# Shaping an antibody against a halobacterial output domain

The surface this antibody covers is a helix studded with acidic side chains, the loop that follows it, a neighbouring strand and the tip of the N-terminus. It belongs to a halobacterial output domain-containing protein from Halobacteria.

The target sequence, which may be one domain of that protein: MTTPSTRVVEAVAEFRDVDPAELPPLYDVVDPDALDALFDSTGTSSSRREGTVEFVYAGIFVRVDASGGVELTSAADPE

The starting antibody variable fragment: VH: QVQLQQSGPELVKPGASVKISCKASGYTFTTYSISWVKQRPGEGPEWIGRIQPYEGKTSSTGKFKDKATLTADKSSNTAYIHLSSLTSEDSAVYFCARRTFSFSPDYWGQGTTLTVSS VL: DIQMTQSPASLSASVGEAVTITCRLSENANNYVAWYQQKQGKSPQLLVYRASDLEEGVPSRFSGSGSGTQFSLKINSLQPEDFGTYYCQHSKVHLSTFGGGTKLEIK

Predicted structure:
């Protein structure tokens, strides 16, 4: 139901404690339609899940795994 | 599988403080915030606040700002709520819950009953 | 602060009937509305999030709808295990509010 691109925007908003509407457009850093298409429920997702998609959005390192799961770390972060 | 395990029930006297724990497992602890919710008998849930464990960033309602302090320990995958200056109004069940990216809790702890009694 | 008015406060219905519970907000919710079922003595269980998305494992007889300031939870073909209390919840990043609840009793 929820697309990977939507999950990324919401996750970063929640992580940064800001309204999603206050974030810059995701398409400034990644093509949302392309991101969503990579994790579409085609039968090849597991064999194509050798890699992850990684980018920085609104100061947050974003990793999207083959299942469409989202992991975040702060770009300004720590040792 | 996602699991949130809370510490056991507490019976305390007015004016005391208590710390309730919430140990998370089955997911990456630092990616999701933990929300805390208060529910008095016969009443609906009331949101206290949340903590994002990665850097410990918190937000809470003004009602609980001076009552509750939220912390998290990344090394033990455990979130805590510290409740101070307890009165009978603080008697309730306290839940922790994993906050989804749509800001709604999906997995809840079992609840911790706090009884404040002279 | 967003005020939430959940109605009805209580509801009695027979197995097999359809019921609808509503939640009205004092301002636009941007569809961050969730619905929970709570059995006595248990924690709330998520049914619907984002106004209309069904949580995994929730029976398809449950559905959420609405936008703006009005949201609804519908239960088609009510089953005996559906009794309990239902809550709507609106969330922003830094603020969450629950409705007053609807106690559903099944005859």
């Amino acid at each position: 139901m929820t697309t990977p691109s939507t999950r990324v925007v919401e996750a970063v908003a929640e992580f940064r404690d800001v309204d999603p509407a206050e974030l810059p457009p995701l398409y400034d850093v990644v093509d949302p339609d392309a991101l969503d298409a990579l994790f579409d429920s085609t039968g090849t997702s597991s064999s194509r899940r050798e890699g992850t998609v990684e980018f920085v959005y609104a100061g947050i390192f974003v990793r999207v795994d083959a299942s469409g799961g989202v992991e975040l770390t702060s770009a300004a972060d720590p040792e | 599988q996602v699991q949130l395990q809370q510490s056991g029930p507490e019976l305390v006297k007015p004016g005391a403080s208590v710390k309730i724990s919430c140990k998370a497992s089955g997911y990456t602890f630092t990616t999701y915030s933990i929300s805390w919710v208060k529910q008095r008998p016969g009443e609906g849930p009331e949101w206290i606040g949340r903590i994002q464990p990665y850097e410990g960033k918190t937000s809470s309602t003004g009602k609980f700002k001076d009552k509750a302090t939220l912390t998290a320990d990344k090394s033990s995958n455990t979130a805590y709520i510290h409740l101070s200056s307890l009165t009978s109004e603080d008697s309730a069940v306290y839940f922790c819950a994993r906050r989804t990216f749509s800001f709604s809790p999906d997995y809840w702890g079992q609840g911790t009953t706090l009884t404040v009694s002279s | 602060d967003i005020q939430m008015t959940q109605s009805p406060a209580s509801l009695s219905a027979s197995v097999g009937e359809a019921v609808t519970i509503t939640c009205r907000l004092s301002e636009n919710a941007n569809n961050y509305v969730a619905w929970y079922q709570q059995k006595q003595g248990k924690s709330p269980q998520l049914l619907v999030y984002r106004a209309s998305d069904l949580e995994e494992g929730v029976p398809s007889r449950f559905s959420g709808s609405g936008s703006g300031t009005q949201f609804s939870l519908k239960i088609n073909s009510l089953q005996p295990e559906d009794f309990g209390t239902y809550y709507c919840q609106h969330s922003k990043v830094h603020l969450s509010t629950f409705g007053g609840g609807t106690k559903l009793e099944i005859k």

Numbering runs sequentially along each chain, rather than by an antibody scheme. On the target, the helix carries Glu10, Glu14 and Phe15, the loop carries Asp17, and the strand runs from Gly68 to Ser74. Every structure and effect on binding here is a model's prediction, presumably a sensible guess, and none is measured. Each trial alters the best design so far, called the parent sequence.

Trial 1. Heavy-chain p.Gln52Val changes a residue resting on target Phe15, and light-chain p.Arg50Tyr changes one salt-bridged to target Glu10. The variant is expected to be a much weaker binder, and the parent sequence stays. The model cannot place it reliably. Losing the charge opposite Glu10 may contribute, though neither swap is tested alone.

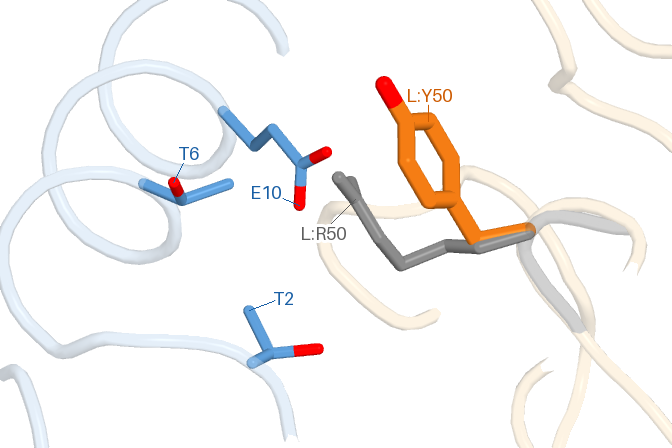
Light-chain p.Arg50Tyr is overlaid on the parent pose near target Thr2, Thr6 and Glu10, with the old side chain gray, the new one orange and the target blue. These views use one predicted model apiece and draw its polar contacts as dashes; the description keeps to bonds found in a majority of the models.

Trial 2. Heavy-chain p.Thr30Ser removes a methyl group from a residue in the binding loop CDR-H1 that only grazes target Phe15. Predicted affinity is far lower, and the swap is dropped. No dependable complex emerges, a result that such a slight contact does not explain.

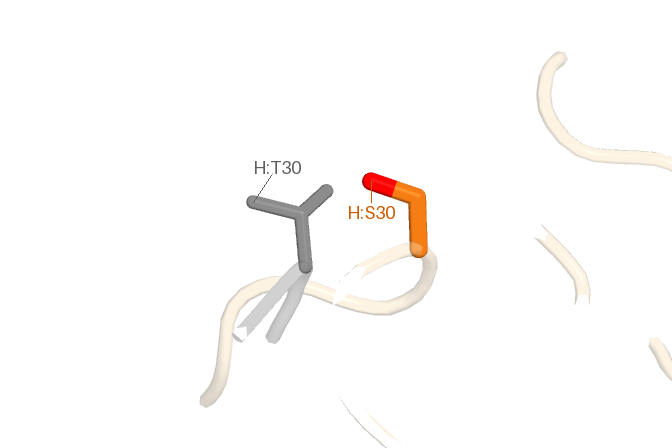
Heavy-chain p.Thr30Ser is shown, with no target residue near enough to draw.

Trial 3. Heavy-chain p.Ser33Ile and p.Arg50Gly replace a serine hydrogen-bonded to target Glu14 and an arginine salt-bridged to Glu14 and Asp17. Light-chain p.Asp53Asn and p.Val93Phe alter a hydrogen-bond partner of target Thr2 and a valine against Asp17 and Val18. By the model, this combination is much less likely to bind, and it is discarded. Its position is uncertain, but stripping polar partners from Glu14 is a plausible cost.

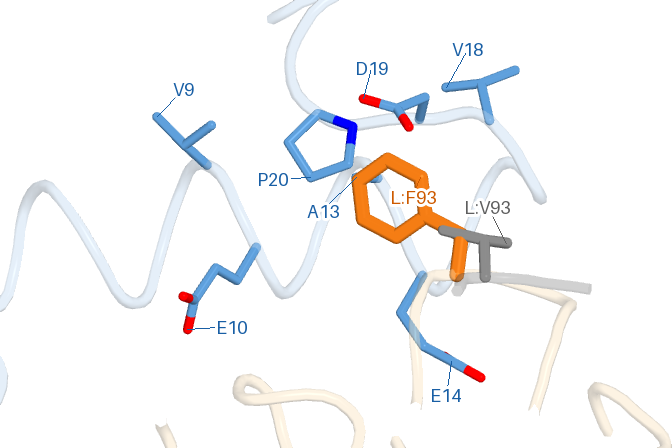
Light-chain p.Val93Phe is overlaid on the parent pose near target Ala13, Glu14 and Val18.

Trial 4. In CDR-H3, heavy-chain p.Arg99Lys changes a salt-bridge partner of target Glu14, and p.Phe101Trp enlarges a ring lying on Glu10, Ala11 and Val70. Heavy-chain p.Thr31Ser and light-chain p.His94Arg change residues that merely brush the target strand and Asp17, respectively. Predicted affinity is higher, and all four swaps enter the parent sequence. In the heavy chain, Ser31 hydrogen-bonds to the target Leu72 backbone, Lys99 keeps the salt bridge, and Trp101 lies against target Thr2 and Arg7. Light-chain Arg94 forms a salt bridge with target Asp17 and a hydrogen bond to its backbone. The added polar contacts probably help, but no single swap can take the credit.

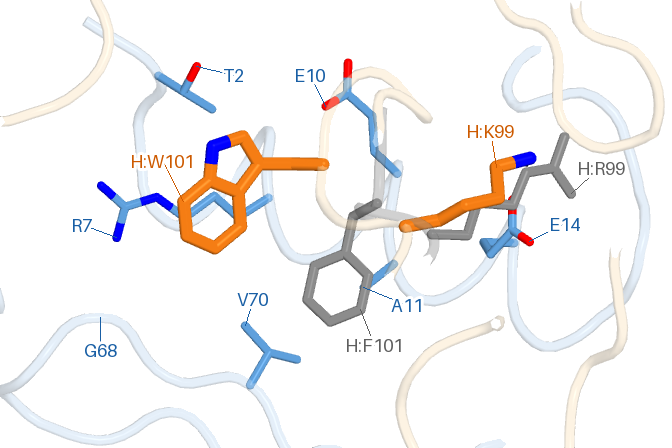
Heavy-chain p.Phe101Trp and p.Arg99Lys appear with target Thr2, Arg7, Glu10, Glu14 and Val70.

Trial 5. Heavy-chain p.Arg50Glu reverses the charge paired with target Glu14 and Asp17, while light-chain p.Asp53Thr changes a residue hydrogen-bonded to target Met1 and Thr2. A much weaker binder is expected, so neither is kept. The model finds no convincing arrangement, plausibly because the new glutamate repels the two target acids.

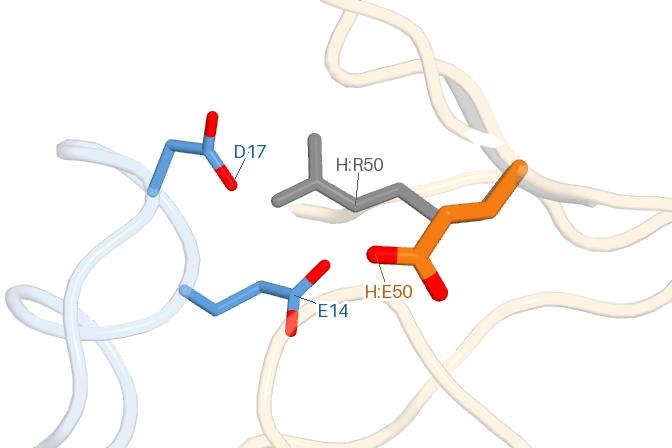
Heavy-chain p.Arg50Glu is overlaid on the parent pose beside target Glu14 and Asp17.

Trial 6. Light-chain p.Tyr49Leu changes a framework residue that skims target Thr2, and light-chain p.Lys92Thr changes a CDR-L3 residue with no lasting target contact. The variant is more likely to bind, by the model, and becomes the parent sequence. Neither new residue touches the target consistently, so direct contacts do not explain the gain. An effect on the neighbouring loops is possible.

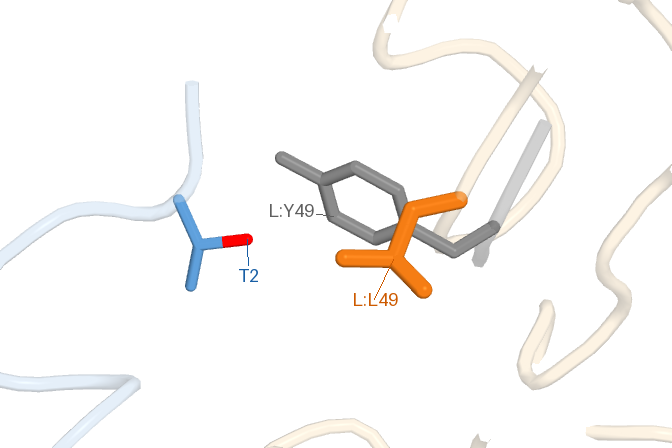
Light-chain p.Tyr49Leu appears with target Thr2.

Trial 7. Heavy-chain p.Thr28Ile, p.Ser31Asp and p.Ser33Asp replace residues hydrogen-bonded to target Glu71, the Leu72 backbone and Glu14, respectively. Light-chain p.Leu54Arg changes a position without regular target contact. Predicted affinity is much lower, and the set is rejected. There is no trustworthy structure to inspect, but two more negative charges probably suit this acidic surface poorly.

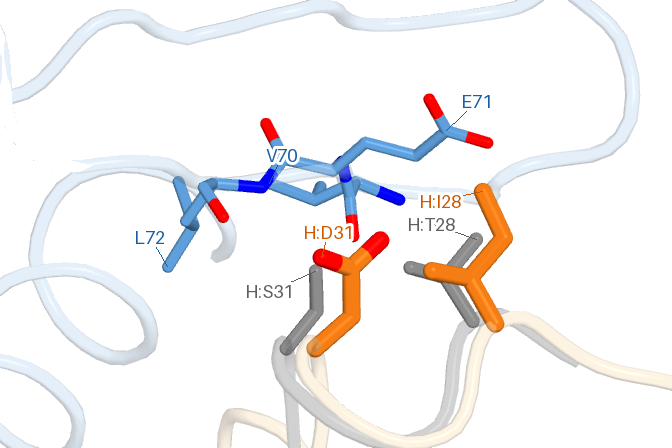
Heavy-chain p.Ser31Asp and p.Thr28Ile are overlaid on the parent pose along target Val70, Glu71 and Leu72.

Trial 8. Light-chain p.Tyr32Arg replaces a tyrosine that both leans on and hydrogen-bonds to target Glu10. Light-chain p.Asp53Asn neutralizes a residue touching target Met1 and hydrogen-bonded to Thr2. The pair is expected to give a far weaker binder and is left behind. Light-chain Arg32 makes a salt bridge to Glu10 without the ring's packing, and Asn53 keeps the bond to the Thr2 side chain but loses the one to its backbone. The new charge pair apparently cannot make up for what is lost.

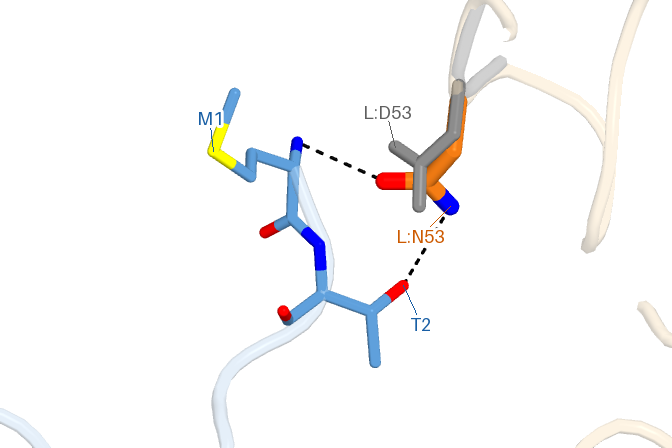
Light-chain p.Asp53Asn appears with target Met1 and Thr2.

Trial 9. Heavy-chain p.Thr28Asn and p.Tyr32Met alter a partner of target Glu71 and a ring faintly touching Gly69 and Val70. Light-chain p.Tyr32Arg and p.Arg50His alter two partners of target Glu10. The model rates binding much less likely, and the parent sequence holds. No clear binding mode appears, perhaps because Glu10 loses both its tyrosine and its original salt-bridge partner.

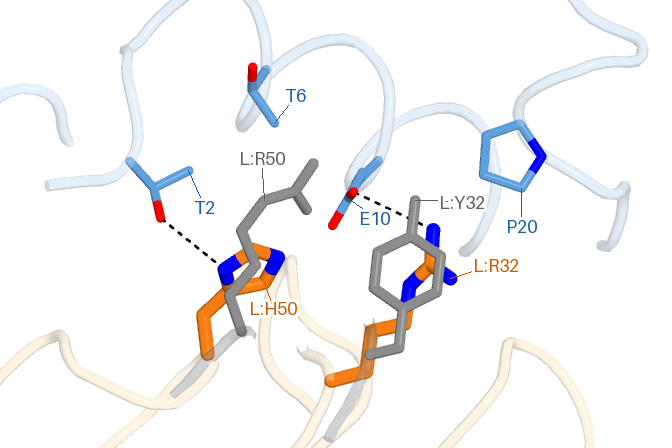
Light-chain p.Tyr32Arg and p.Arg50His appear with target Thr2, Thr6, Glu10 and Pro20.

Trial 10. Heavy-chain p.Ser31Asn, p.Tyr32Arg and p.Trp101Phe change residues that, in turn, bond to the target Leu72 backbone, graze the strand and rest on Arg7. Light-chain p.Thr92Ser changes one with no stable contact. Predicted affinity is far lower, and nothing carries forward. Heavy-chain Asn31 adds hydrogen bonds along the target strand, Arg32 finds no steady partner, and Phe101 returns to target Glu10, Ala11 and Val70. Heavy-chain Lys99 also stops packing against target Glu14. The altered packing may outweigh the extra hydrogen bonds.

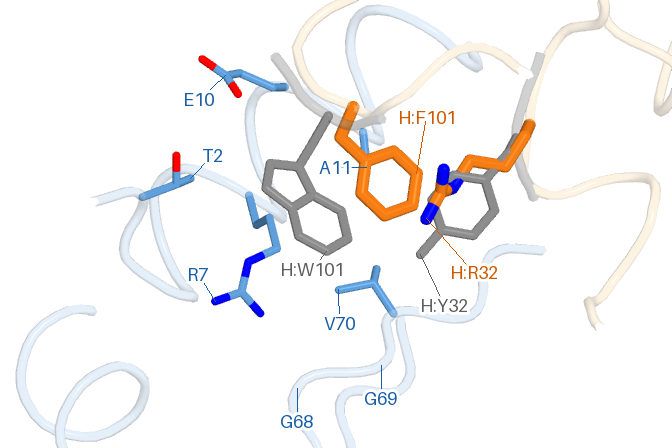
Heavy-chain p.Trp101Phe and p.Tyr32Arg appear with target Arg7, Glu10, Ala11, Gly69 and Val70.

Trial 11. Heavy-chain p.Tyr54Thr replaces a CDR-H2 tyrosine that covers target Phe15, Thr73 and Ser74 and hydrogen-bonds to the Ser74 backbone. This is expected to be a much weaker binder, so tyrosine stays. The model cannot settle on a complex. Threonine is probably too short to span helix and strand as the ring does.

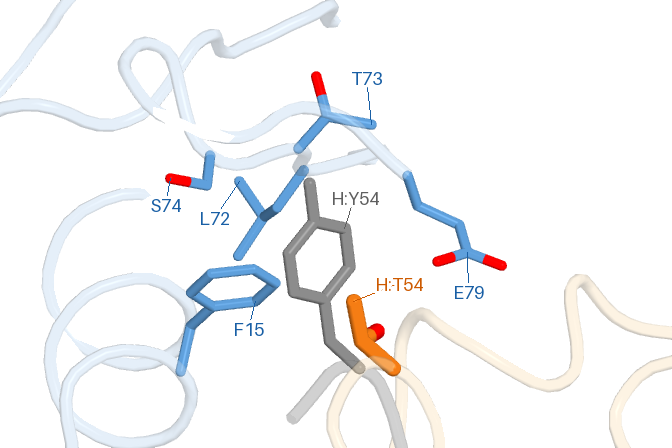
Heavy-chain p.Tyr54Thr appears with target Phe15, Thr73 and Ser74.

Trial 12. Heavy-chain p.Ser31Ile, p.Arg50Asn, p.Tyr54His and p.Trp101Gly change the respective partners of target Leu72, the Glu14 and Asp17 pair, the Phe15 patch, and Arg7. Binding is far less likely, by the model, and the swaps are dropped. The placement is unreliable, but removing a positive charge and a large ring together probably costs both salt bridges and packing.

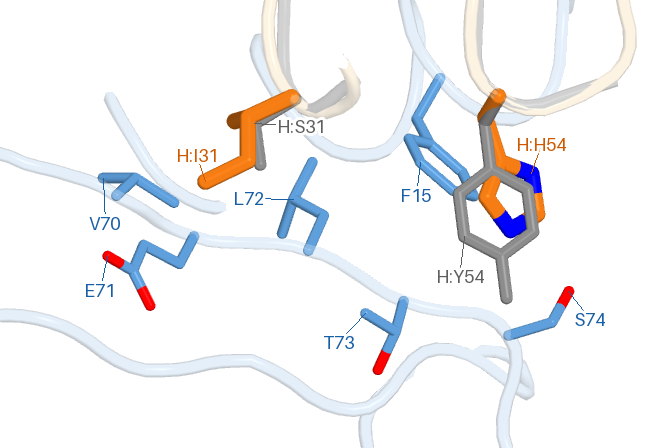
Heavy-chain p.Ser31Ile and p.Tyr54His are overlaid on the parent pose near target Phe15 and Val70 through Ser74.

Trial 13. Heavy-chain p.Tyr32Met and p.Arg50Val change a faint contact with the target strand and the salt bridges to Glu14 and Asp17. Light-chain p.Arg50Pro and p.Asp53Phe change CDR-L2 residues that engage target Glu10, Met1 and Thr2. Predicted affinity is much lower, leaving the parent sequence in place. No credible pose results, plausibly because three target acids lose an arginine partner at once.

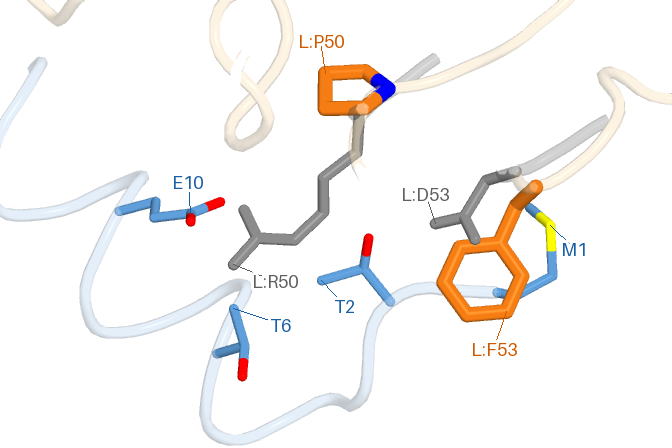
Light-chain p.Asp53Phe and p.Arg50Pro are overlaid on the parent pose near target Met1, Thr2 and Glu10.

Trial 14. Light-chain p.Asp53Asn comes alone, at the residue touching target Met1 and hydrogen-bonded to Thr2. Predicted affinity is about unchanged, and the parent sequence keeps aspartate. Asparagine still touches Met1 but makes no hydrogen bonds to Thr2, so those seem dispensable. This points to light-chain p.Tyr32Arg, alone or in combination, as the likely liability in trial 8.

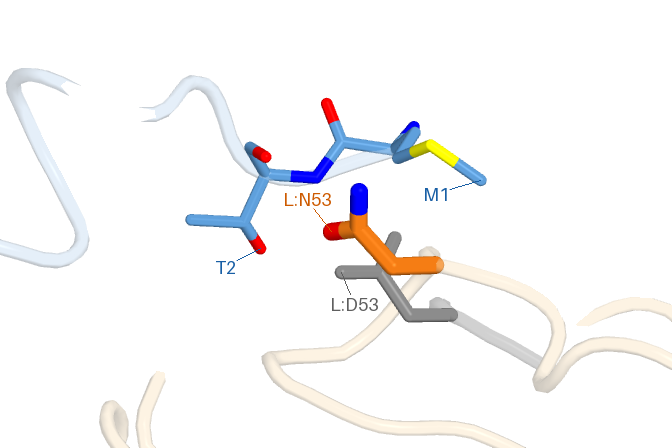
Light-chain p.Asp53Asn is drawn beside target Met1 and Thr2.

Trial 15. Heavy-chain p.Thr100Gly removes a CDR-H3 side chain that has no persistent target contact. The variant is expected to be a stronger binder and becomes the parent sequence. Glycine makes no steady contact either, but heavy-chain Ser102 gains a hydrogen bond to target Glu10, while heavy-chain Thr28 loses its bond to target Glu71. Glycine's backbone freedom may let the loop settle more comfortably against the helix.

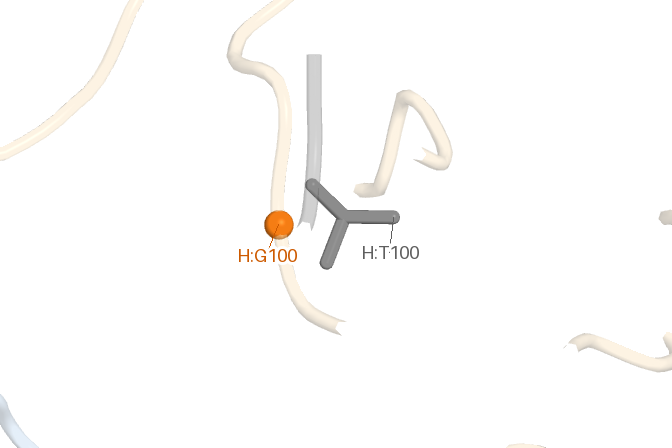
Heavy-chain p.Thr100Gly is shown, with no target residue within drawing range.

Trial 16. Heavy-chain p.Tyr54Leu, p.Trp101Tyr and p.Phe103Asn change three rings. The first covers the target's Phe15 patch, the second Arg7, Phe39 and Val70, and the third Glu10, Glu14 and Pro20. Light-chain p.Val93Ile enlarges a residue against target Ala13, Glu14 and Asp17. By the model, the variant is much less likely to bind, and it is set aside. Its pose is unresolved, though the loss of aromatic surface is a likely cause.

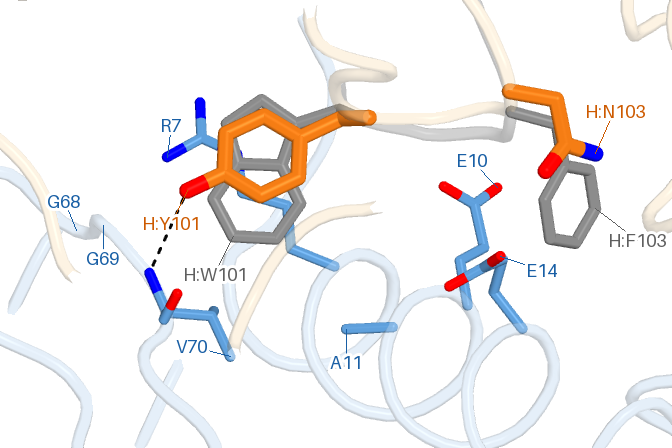
Heavy-chain p.Trp101Tyr and p.Phe103Asn appear with target Arg7, Glu10, Glu14 and Val70.

Trial 17. Heavy-chain p.Thr28Ile replaces a threonine that now simply rests on target Glu71. Predicted affinity is essentially the same, and threonine is retained. Isoleucine rests there too, suggesting that this parent sequence has little need for the hydroxyl.

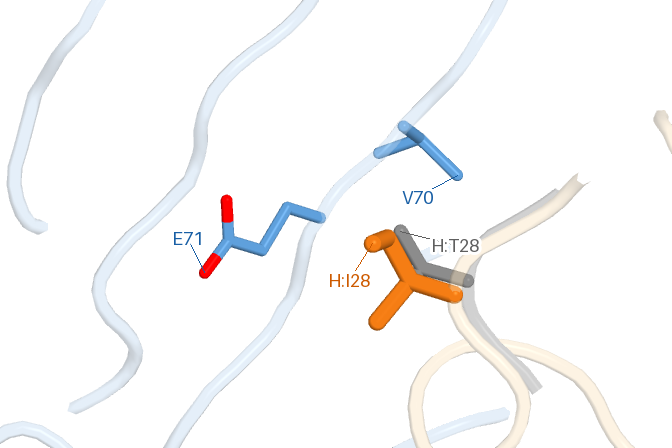
Heavy-chain p.Thr28Ile appears with target Val70 and Glu71.

The best design overall combines the swaps from trials 4, 6 and 15: VH: QVQLQQSGPELVKPGASVKISCKASGYTFTSYSISWVKQRPGEGPEWIGRIQPYEGKTSSTGKFKDKATLTADKSSNTAYIHLSSLTSEDSAVYFCARKGWSFSPDYWGQGTTLTVSS VL: DIQMTQSPASLSASVGEAVTITCRLSENANNYVAWYQQKQGKSPQLLVLRASDLEEGVPSRFSGSGSGTQFSLKINSLQPEDFGTYYCQHSTVRLSTFGGGTKLEIK

It carries heavy-chain p.Thr31Ser, p.Arg99Lys, p.Thr100Gly and p.Phe101Trp, with light-chain p.Tyr49Leu, p.Lys92Thr and p.His94Arg. It is expected to be a much stronger binder than the start, although confidence in its modelled interface is only moderate.

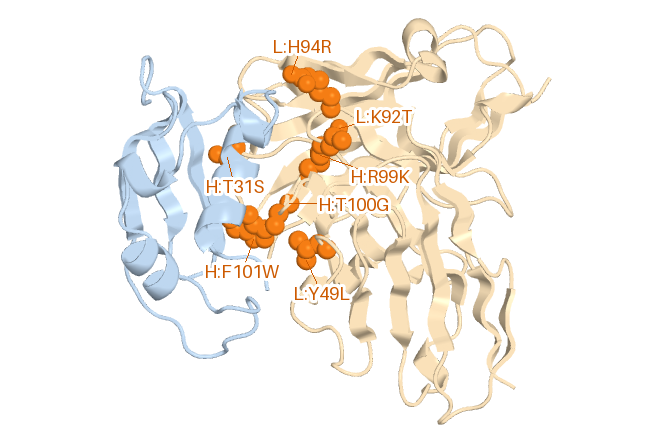
The whole final complex shows the target in pale blue and the binder in pale orange, with side chains that differ from the start as orange spheres.

For this target, the predictions favor positive side chains facing the acids: heavy-chain Arg50 and Lys99 at target Glu14, heavy-chain Arg50 and light-chain Arg94 at target Asp17, and light-chain Arg50 at target Glu10. They also favor aromatic rings around those charges. The clearest case is heavy-chain Tyr54, with support from combined swaps for heavy-chain Trp101 and Phe103 and light-chain Tyr32. Small heavy-chain residues complete the fit, with Ser31, Ser33 and Ser102 supplying hydrogen bonds and Gly100 perhaps freeing CDR-H3.

At the edges, isoleucine at heavy-chain position 28 and asparagine at light-chain position 53 appear tolerated, but serine in place of heavy-chain Thr30 does not. The predictions argue against putting acids opposite the target's acids, removing their positive partners, or trading an interface ring for a smaller side chain or one more salt bridge.